Scientist: The target is Protein FAM136A: MAEAHQARVLKTIEDMVQSLERYHIRKMQGLMFKCSAECCERSVDSMSQVHNCIERCHTPLAQAQGLVTNELEKFQDRLTRCTMHCNDKARDLLDSGAKEPAVRALMENCVGSCVDDHVNLIPSMTHRLKENLNSIPQ

The starting nanobody, numbered sequentially along its chain, is: EVQLLESGGGEVQPGGSLRLSCAASGFKFFLYYMHWYRQAPGKQREWVSTIFTSGSSHYAESVKGRFTISRDNAKNTLYLQMSSLRAEDTAVYYCARQSLISDTDLVWGQGTLVTVKP

Here is the predicted structure of the unmutated complex.
């Protein structure tokens, strides 16, 4: 059951990341390469000036990647806190004398609810990410 | 199949440096929190450092300022740069991947031995 929940969270996150890459980040990467190529066409610039020009071209993509990894961190931290609470509830039930099948059932139901609740937040998280990605100056 | 393969261990003098690597395969490395743990002879395995998906990193007090955790998501590799090594740093060092849903569900590497000779 824990492996099934892990797989479901992974699949949902992968679908989100693929959508963000296909419809937003890939375009930004293409613009970064075009920008970088233009930096190299300035024959009068010094090596340092060309390097700095190229580095500026990478800033939007770096910002986009940071937005995605920061949102993934927030999501994982929230989900992990939820499942930690499940562990505490299962421990309390065990300490009160409950048998292993009852403790296992509580744990599976609690973790399943954590996963359901947090997976249901991914559409709104995806929407916020798309809005934030669109606002990055290119 | 999830695999974590540590390398870079060896013998070093006190005050020396080593860089450990952990090659990851069989999963989407960039989605996961990654850890280093160590186990000295006769002791329990202890947490050393954690790096989050954002690149944020945290360290055990005993190694803070001397060790640096990093990750290269393009190469699916976790690193531990160790400097100012001491005899008490002698241990088998383990790479670990955290589950997406629980911080107590870790996948372990096989370990790499670091020996700091007195």
């Amino acid at each position: 059951m824990a492996e099934a929940h892990q797989a479901r969270v992974l699949k949902t996150i992968e679908d989100m990341v693929q959508s963000l890459e296909r419809y937003h980040i890939r375009k930004m990467q293409g613009l970064m390469f075009k920008c970088s190529a233009e930096c190299c066409e300035r024959s009068v610039d010094s090596m340092s000036q060309v390097h700095n020009c190229i580095e500026r071209c990478h800033t939007p993509l770096a910002q986009a990647q940071g937005l995605v990894t920061n949102e993934l961190e927030k999501f994982q931290d929230r989900l992990t806190r939820c499942t930690m609470h499940c562990n505490d509830k299962a421990r309390d039930l065990l300490d009160s004398g409950a048998k292993e099948p009852a403790v296992r059932a509580l744990m599976e139901n609690c973790v399943g609810s954590c996963v359901d609740d947090h997976v249901n937040l991914i559409p709104s998280m995806t929407h916020r990410l798309k809005e934030n990605l669109n606002s990055i100056p290119q | 199949e999830v695999q974590l393969l540590e390398s870079g261990g060896g013998e070093v003098q006190p005050g020396g440096s080593l860089r450990l690597s952990c090659a990851a395969s069989g999963f989407k490395f960039f989605l996961y929190y990654m850890h280093w743990y160590r186990q000295a002879p006769g002791k329990q395995r202890e947490w050393v450092s954690t790096i989050f998906t954002s690149g944020s990193s945290h360290y055990a007090e005993s190694v803070k300022g001397r060790f640096t955790i990093s990750r290269d998501n393009a190469k699916n590799t976790l690193y531990l740069q160790m400097s100012s090594l001491r005899a008490e740093d002698t241990a088998v060092y383990y790479c670990a991947r955290q589950s997406l849903i629980s911080d107590t569900d870790l996948v372990w590497g096989q370990g790499t031995l670091v020996t700091v000779k007195p």

Colleague: Every structure and outcome here is a computed prediction, with no experimental measurement behind it.

Scientist: The first candidate is F30→W, in the binder's CDR1, where phenylalanine rests against target V17. Does it affect binding?

Colleague: It seems to: predicted binding improves, and this becomes the baseline. W30 still rests on V17, while binder L31 loses its packing against target I13 and binder T53 its hydrogen bond to the target's T69 backbone. The larger ring may cover the valine better, though the contacts alone don't explain the gain.

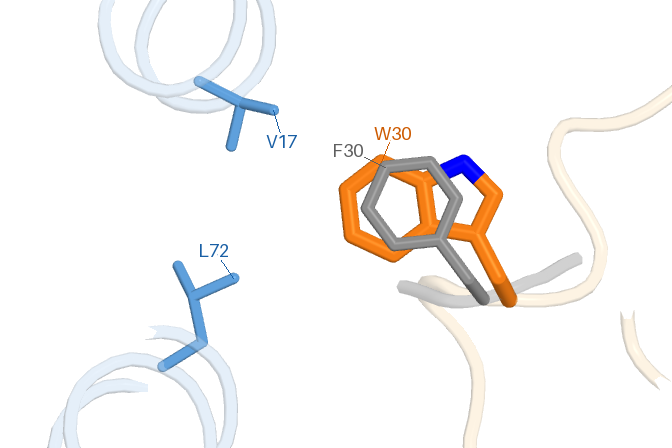
F30→W beside target V17 and L72, with the old side chain gray, the new one orange and target residues blue. Dashes in these pictures mark polar contacts in a single prediction; a bond that most other predictions lack is treated as absent in the text.

Scientist: In CDR3, D103 only grazes target T80 and M84. Is D103→R a gain or a loss?

Colleague: A large predicted loss on this baseline, so aspartate stays. The variant has no reliable binding pose, which leaves no new contacts to examine. Perhaps the interface, as currently arranged, cannot accommodate the long, positive side chain.

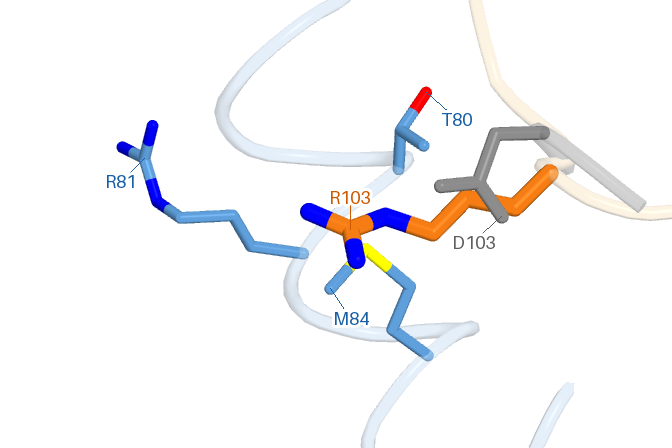
D103→R, overlaid on the baseline pose, near target T80, R81 and M84.

Scientist: L100 in CDR3 lies against target Q6, V9 and L10, and its backbone hydrogen-bonds to Q6. Give me a call on L100→V: keep, cut or indifferent?

Colleague: Cut; modelled binding worsens sharply, and no dependable pose emerges. Valine is also hydrophobic, but it is shorter and branches next to the backbone, so it probably cannot reach across this helical surface as leucine does.

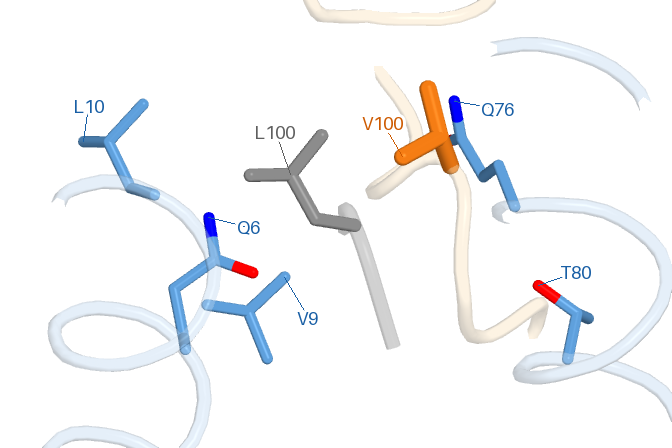
L100→V on the baseline pose, with target Q6, V9, L10, Q76 and T80.

Scientist: S102 in CDR3 lightly brushes target T80, T83 and N87. What is the verdict on S102→T: tighter, looser or the same?

Colleague: Looser in the prediction, so serine stays. T102 packs against target T83 and binder L31 regains target I13, but binder Y32 loses its hydrogen bond to target Q6. The added methyl group may nudge the loop, buying local packing at a cost elsewhere.

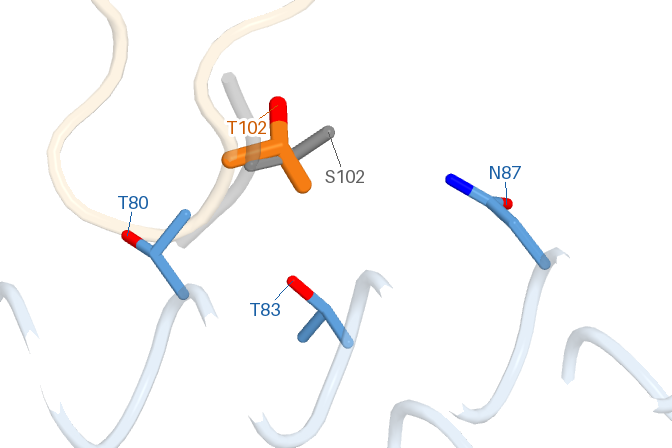
S102→T beside target T80, T83 and N87.

Scientist: S54 in CDR2 hydrogen-bonds to target E73 through both backbone and side chain. Tell me whether S54→H affects binding.

Colleague: It seems to: predicted binding weakens greatly, and the binder cannot be placed with confidence. A small hydroxyl and a backbone amide can hold a carboxylate at close range, an arrangement that a bulky imidazole ring would probably disrupt.

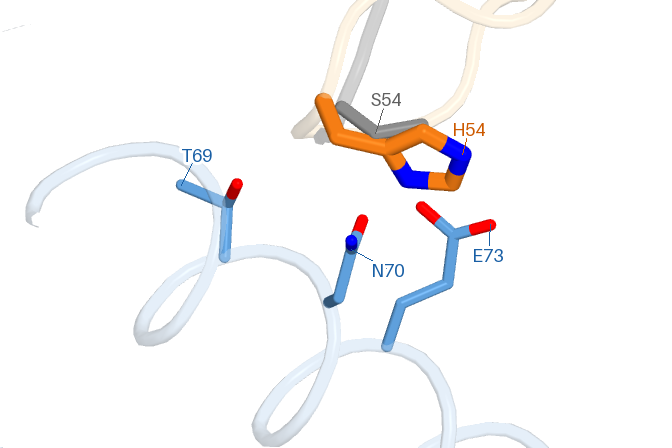
S54→H, overlaid on the baseline pose, near target T69, N70 and E73.

Scientist: S99 in CDR3 makes a hydrogen bond to target Q6. In your view, is S99→T a gain or a loss?

Colleague: Seemingly a heavy loss, with no trustworthy pose predicted. Threonine retains the hydroxyl, so having that group is apparently not enough. Its methyl may crowd the loop or turn the hydroxyl away from Q6.

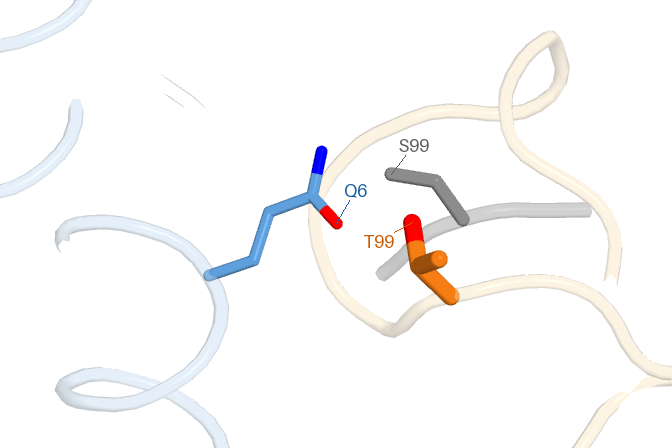
S99→T beside target Q6.

Scientist: Back to binder S102 and its glancing contacts with target T80, T83 and N87. Is S102→F one to keep or cut, or does it make no difference?

Colleague: Cut; computed binding is far worse, and no convincing pose appears. With threonine unfavorable and phenylalanine more so, I infer that this position has little room to spare, even though serine makes only light contact.

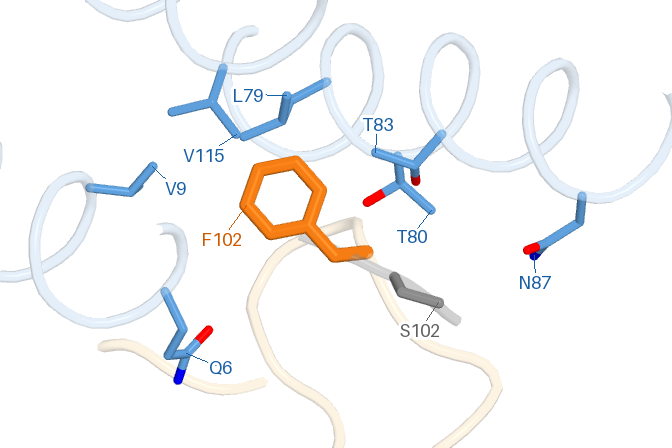
S102→F on the baseline pose, among target residues including L79, T80, T83 and N87.

Scientist: Binder D103 skims target T80 and M84. Give a verdict on D103→V: tighter, looser or the same?

Colleague: Much looser, by prediction, and without a settled pose. A hydrophobic group might seem suited to a neighboring methionine, but valine removes the side chain's capacity for hydrogen bonding and adds a branch near the backbone. Either could disturb CDR3.

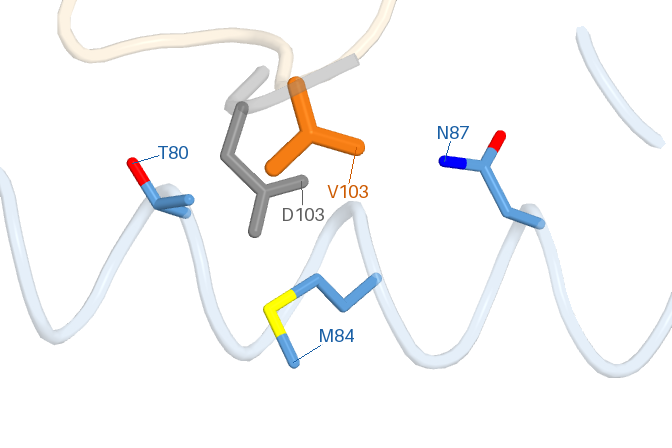
D103→V on the baseline pose, near target T80, M84 and N87.

Scientist: Returning to binder S99 and its hydrogen bond to target Q6, does S99→Q change binding?

Colleague: It appears to: predicted binding is much weaker, so serine stays. Q99 only grazes target Q6 and Q76, and binder S54 loses its backbone hydrogen bond to target E73. Both threonine and glutamine can form hydrogen bonds, so serine's small size is probably what suits this position.

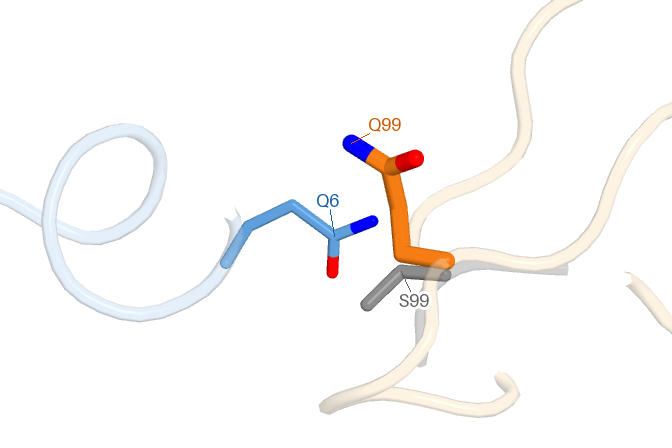
S99→Q beside target Q6.

Scientist: K28 in CDR1 lies against target E14 and forms a salt bridge with it. Would you call K28→S a gain or a loss?

Colleague: Seemingly a loss: modelled binding becomes far weaker, and the pose is uncertain. Serine has neither lysine's reach nor its positive charge, so the likely cost is the pairing with E14.

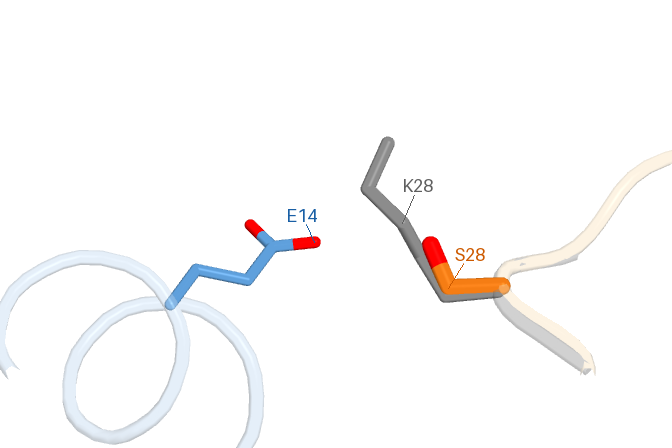
K28→S, overlaid on the baseline pose, beside target E14.

Scientist: L31 in CDR1 makes only faint contact with target L10, I13, E14 and Q76. What is your call on L31→Y: keep, cut or indifferent?

Colleague: Cut; a large loss is predicted, with no reliable placement of the binder. Leucine sits between two helical stretches of the target, where a longer, rigid ring with a polar tip may not fit.

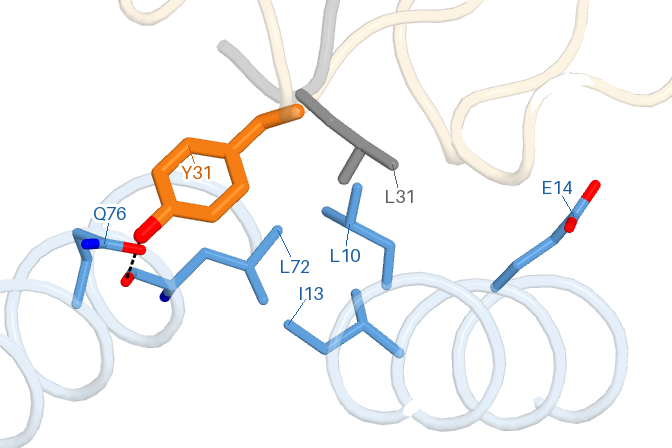
L31→Y among target L10, I13, E14, L72 and Q76.

Scientist: D103→F replaces the binder aspartate that grazes target T80 and M84. Is binding tighter, looser or the same?

Colleague: Looser; expected binding drops steeply, again without a dependable pose. The rigid ring may be hard to accommodate here. Three quite different replacements fare badly on this baseline, and there are no contacts to show whether they share a cause.

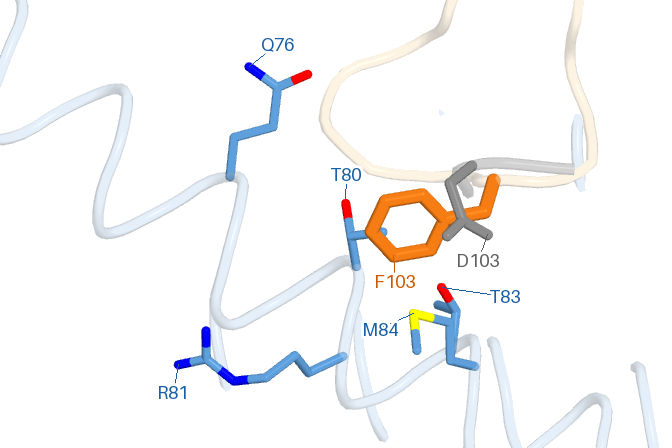
D103→F on the baseline pose, with target Q76, T80, R81, T83 and M84.

Scientist: Y33 in CDR1 packs against target E73 and Q76, and hydrogen-bonds to D77 and the E73 backbone. Does Y33→M alter binding?

Colleague: It seems to: binding is far weaker in the prediction. M33 merely brushes Q76. Binder L31 gains a backbone hydrogen bond to Q76, but binder Y32 loses its bond to target Q6, and binder S54 its backbone bond to E73. Flexible methionine probably cannot replace a flat ring tipped with a hydroxyl.

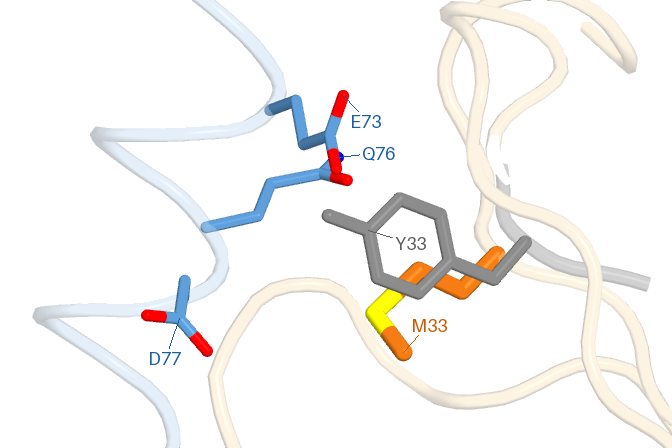
Y33→M beside target E73, Q76 and D77.

Scientist: F52 in CDR2 rests against target E73. Tell me whether F52→S is a gain or a loss.

Colleague: Seemingly a gain: predicted binding improves, and S52 joins W30 in the baseline. Serine keeps contact with E73 and adds a hydrogen bond, which probably suits a carboxylate better than a phenyl ring does. Binder W30 now reaches target L72, the binder's L31 backbone bonds to target Q76, and binder T53 regains the target's T69 backbone. In exchange, binder Y33 loses its E73 contacts and binder S54 its backbone bond.

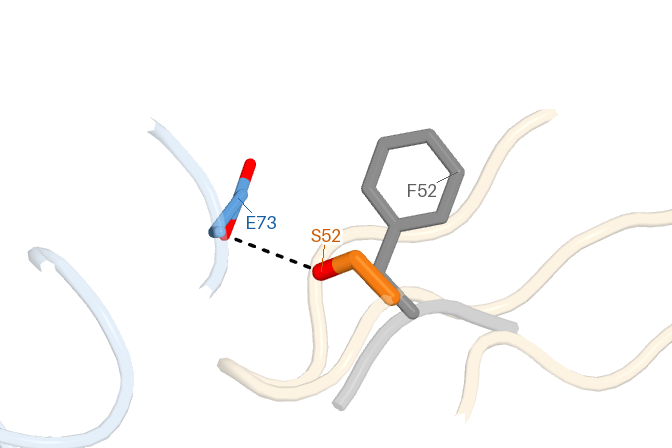
F52→S beside target E73.

Scientist: S57 in CDR2 has no lasting contact with the target. Give me a call on S57→T: keep, cut or indifferent?

Colleague: Indifferent; predicted binding is about flat, and serine stays. T57 makes no steady contact either. Elsewhere, binder L31 gains target I13, and binder Y33 and S54 recover contacts with target E73, while S54 loses its packing against target N70, all with no apparent net benefit.

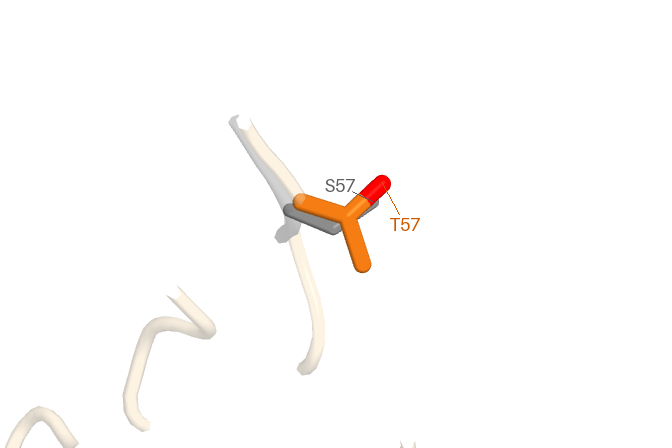
S57→T, with no target residue close enough to draw.

Scientist: On this baseline, binder D103 just brushes target T80. What is the verdict on D103→R here: tighter, looser or the same?

Colleague: Tighter; modelled binding improves, making this the baseline. R103 hydrogen-bonds to target T80 and the D77 backbone, and lies along T80, R81 and M84, despite R81's like charge. Binder Y33 and I101 also gain packing against target E73 and Q6, respectively. Only F52→S separates this from the earlier arginine candidate, so that substitution may seat the binder in a way that lets arginine fit.

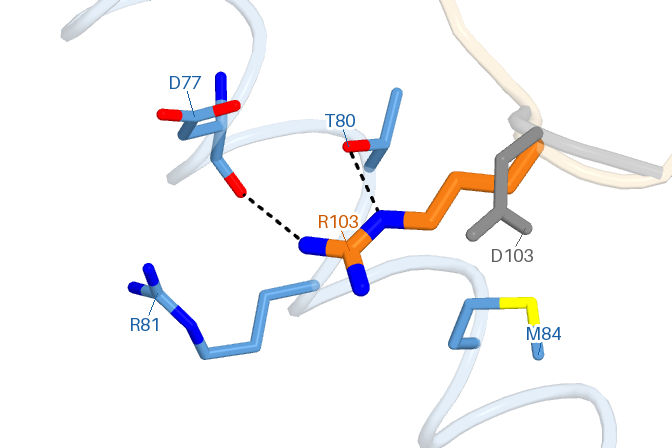
D103→R beside target D77, T80, R81 and M84.

Scientist: Binder S57 still has no steady target partner. With R103 present, does S57→T affect binding?

Colleague: It doesn't appear to: computed binding is about the same, so the baseline stands. No contacts change, probably because this position lies too far from the target for a methyl group to matter.

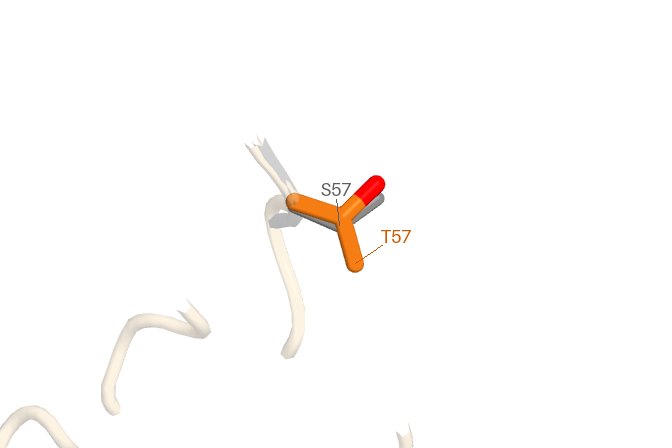
S57→T in CDR2, with no target residue within drawing range.

Scientist: R97 in CDR3 has only a marginal contact with target Q6. Is R97→G a gain or a loss?

Colleague: Seemingly a loss: predicted binding weakens greatly, so arginine stays. G97 makes no steady target contact, and the binder adopts a different pose. Arginine may support the base of CDR3, which flexible glycine could leave unable to hold its shape.

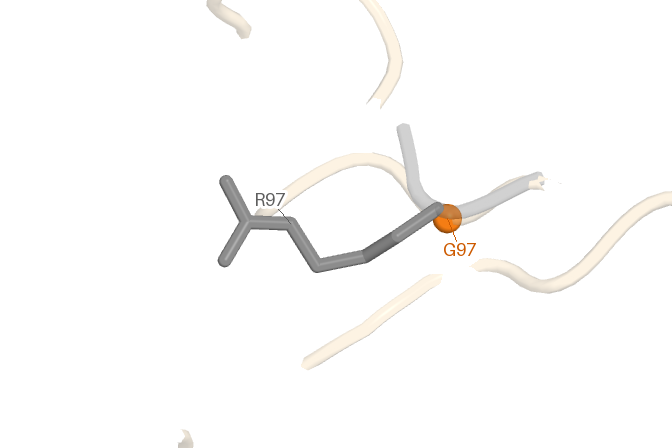
R97→G, with the baseline binder overlaid on the variant's pose and no target residue close enough to draw.

Scientist: Which design ranks best overall?

Colleague: The one carrying F30→W, F52→S and D103→R, which ranks far above the start and has a confidently predicted interface: EVQLLESGGGEVQPGGSLRLSCAASGFKFWLYYMHWYRQAPGKQREWVSTISTSGSSHYAESVKGRFTISRDNAKNTLYLQMSSLRAEDTAVYYCARQSLISRTDLVWGQGTLVTVKP

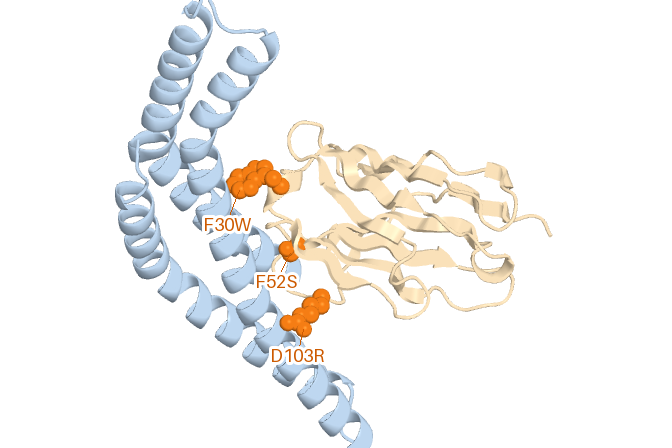
The whole final complex, with the target pale blue, the binder pale orange and side chains that differ from the start as orange spheres.

Scientist: What does this target want from a binder?

Colleague: Along the target's N-terminal helix, the predictions favor hydrophobic packing with a charge pair alongside: binder L100 and I101 around target Q6 and V9, W30 spanning target V17 and L72, and K28 pairing with target E14. Around target E73 they favor small hydroxyl residues at binder positions 52 to 54, with binder Y33 reaching target D77. Binder R103 suits the stretch from target D77 to M84, but is favored only with S52 present.

They disfavor enlarging binder L31, S54, S99 or S102, shortening K28 or L100, and removing Y33's ring or R97's side chain. A lightly touching residue is not necessarily free to change, and a substitution's predicted value can depend on another loop.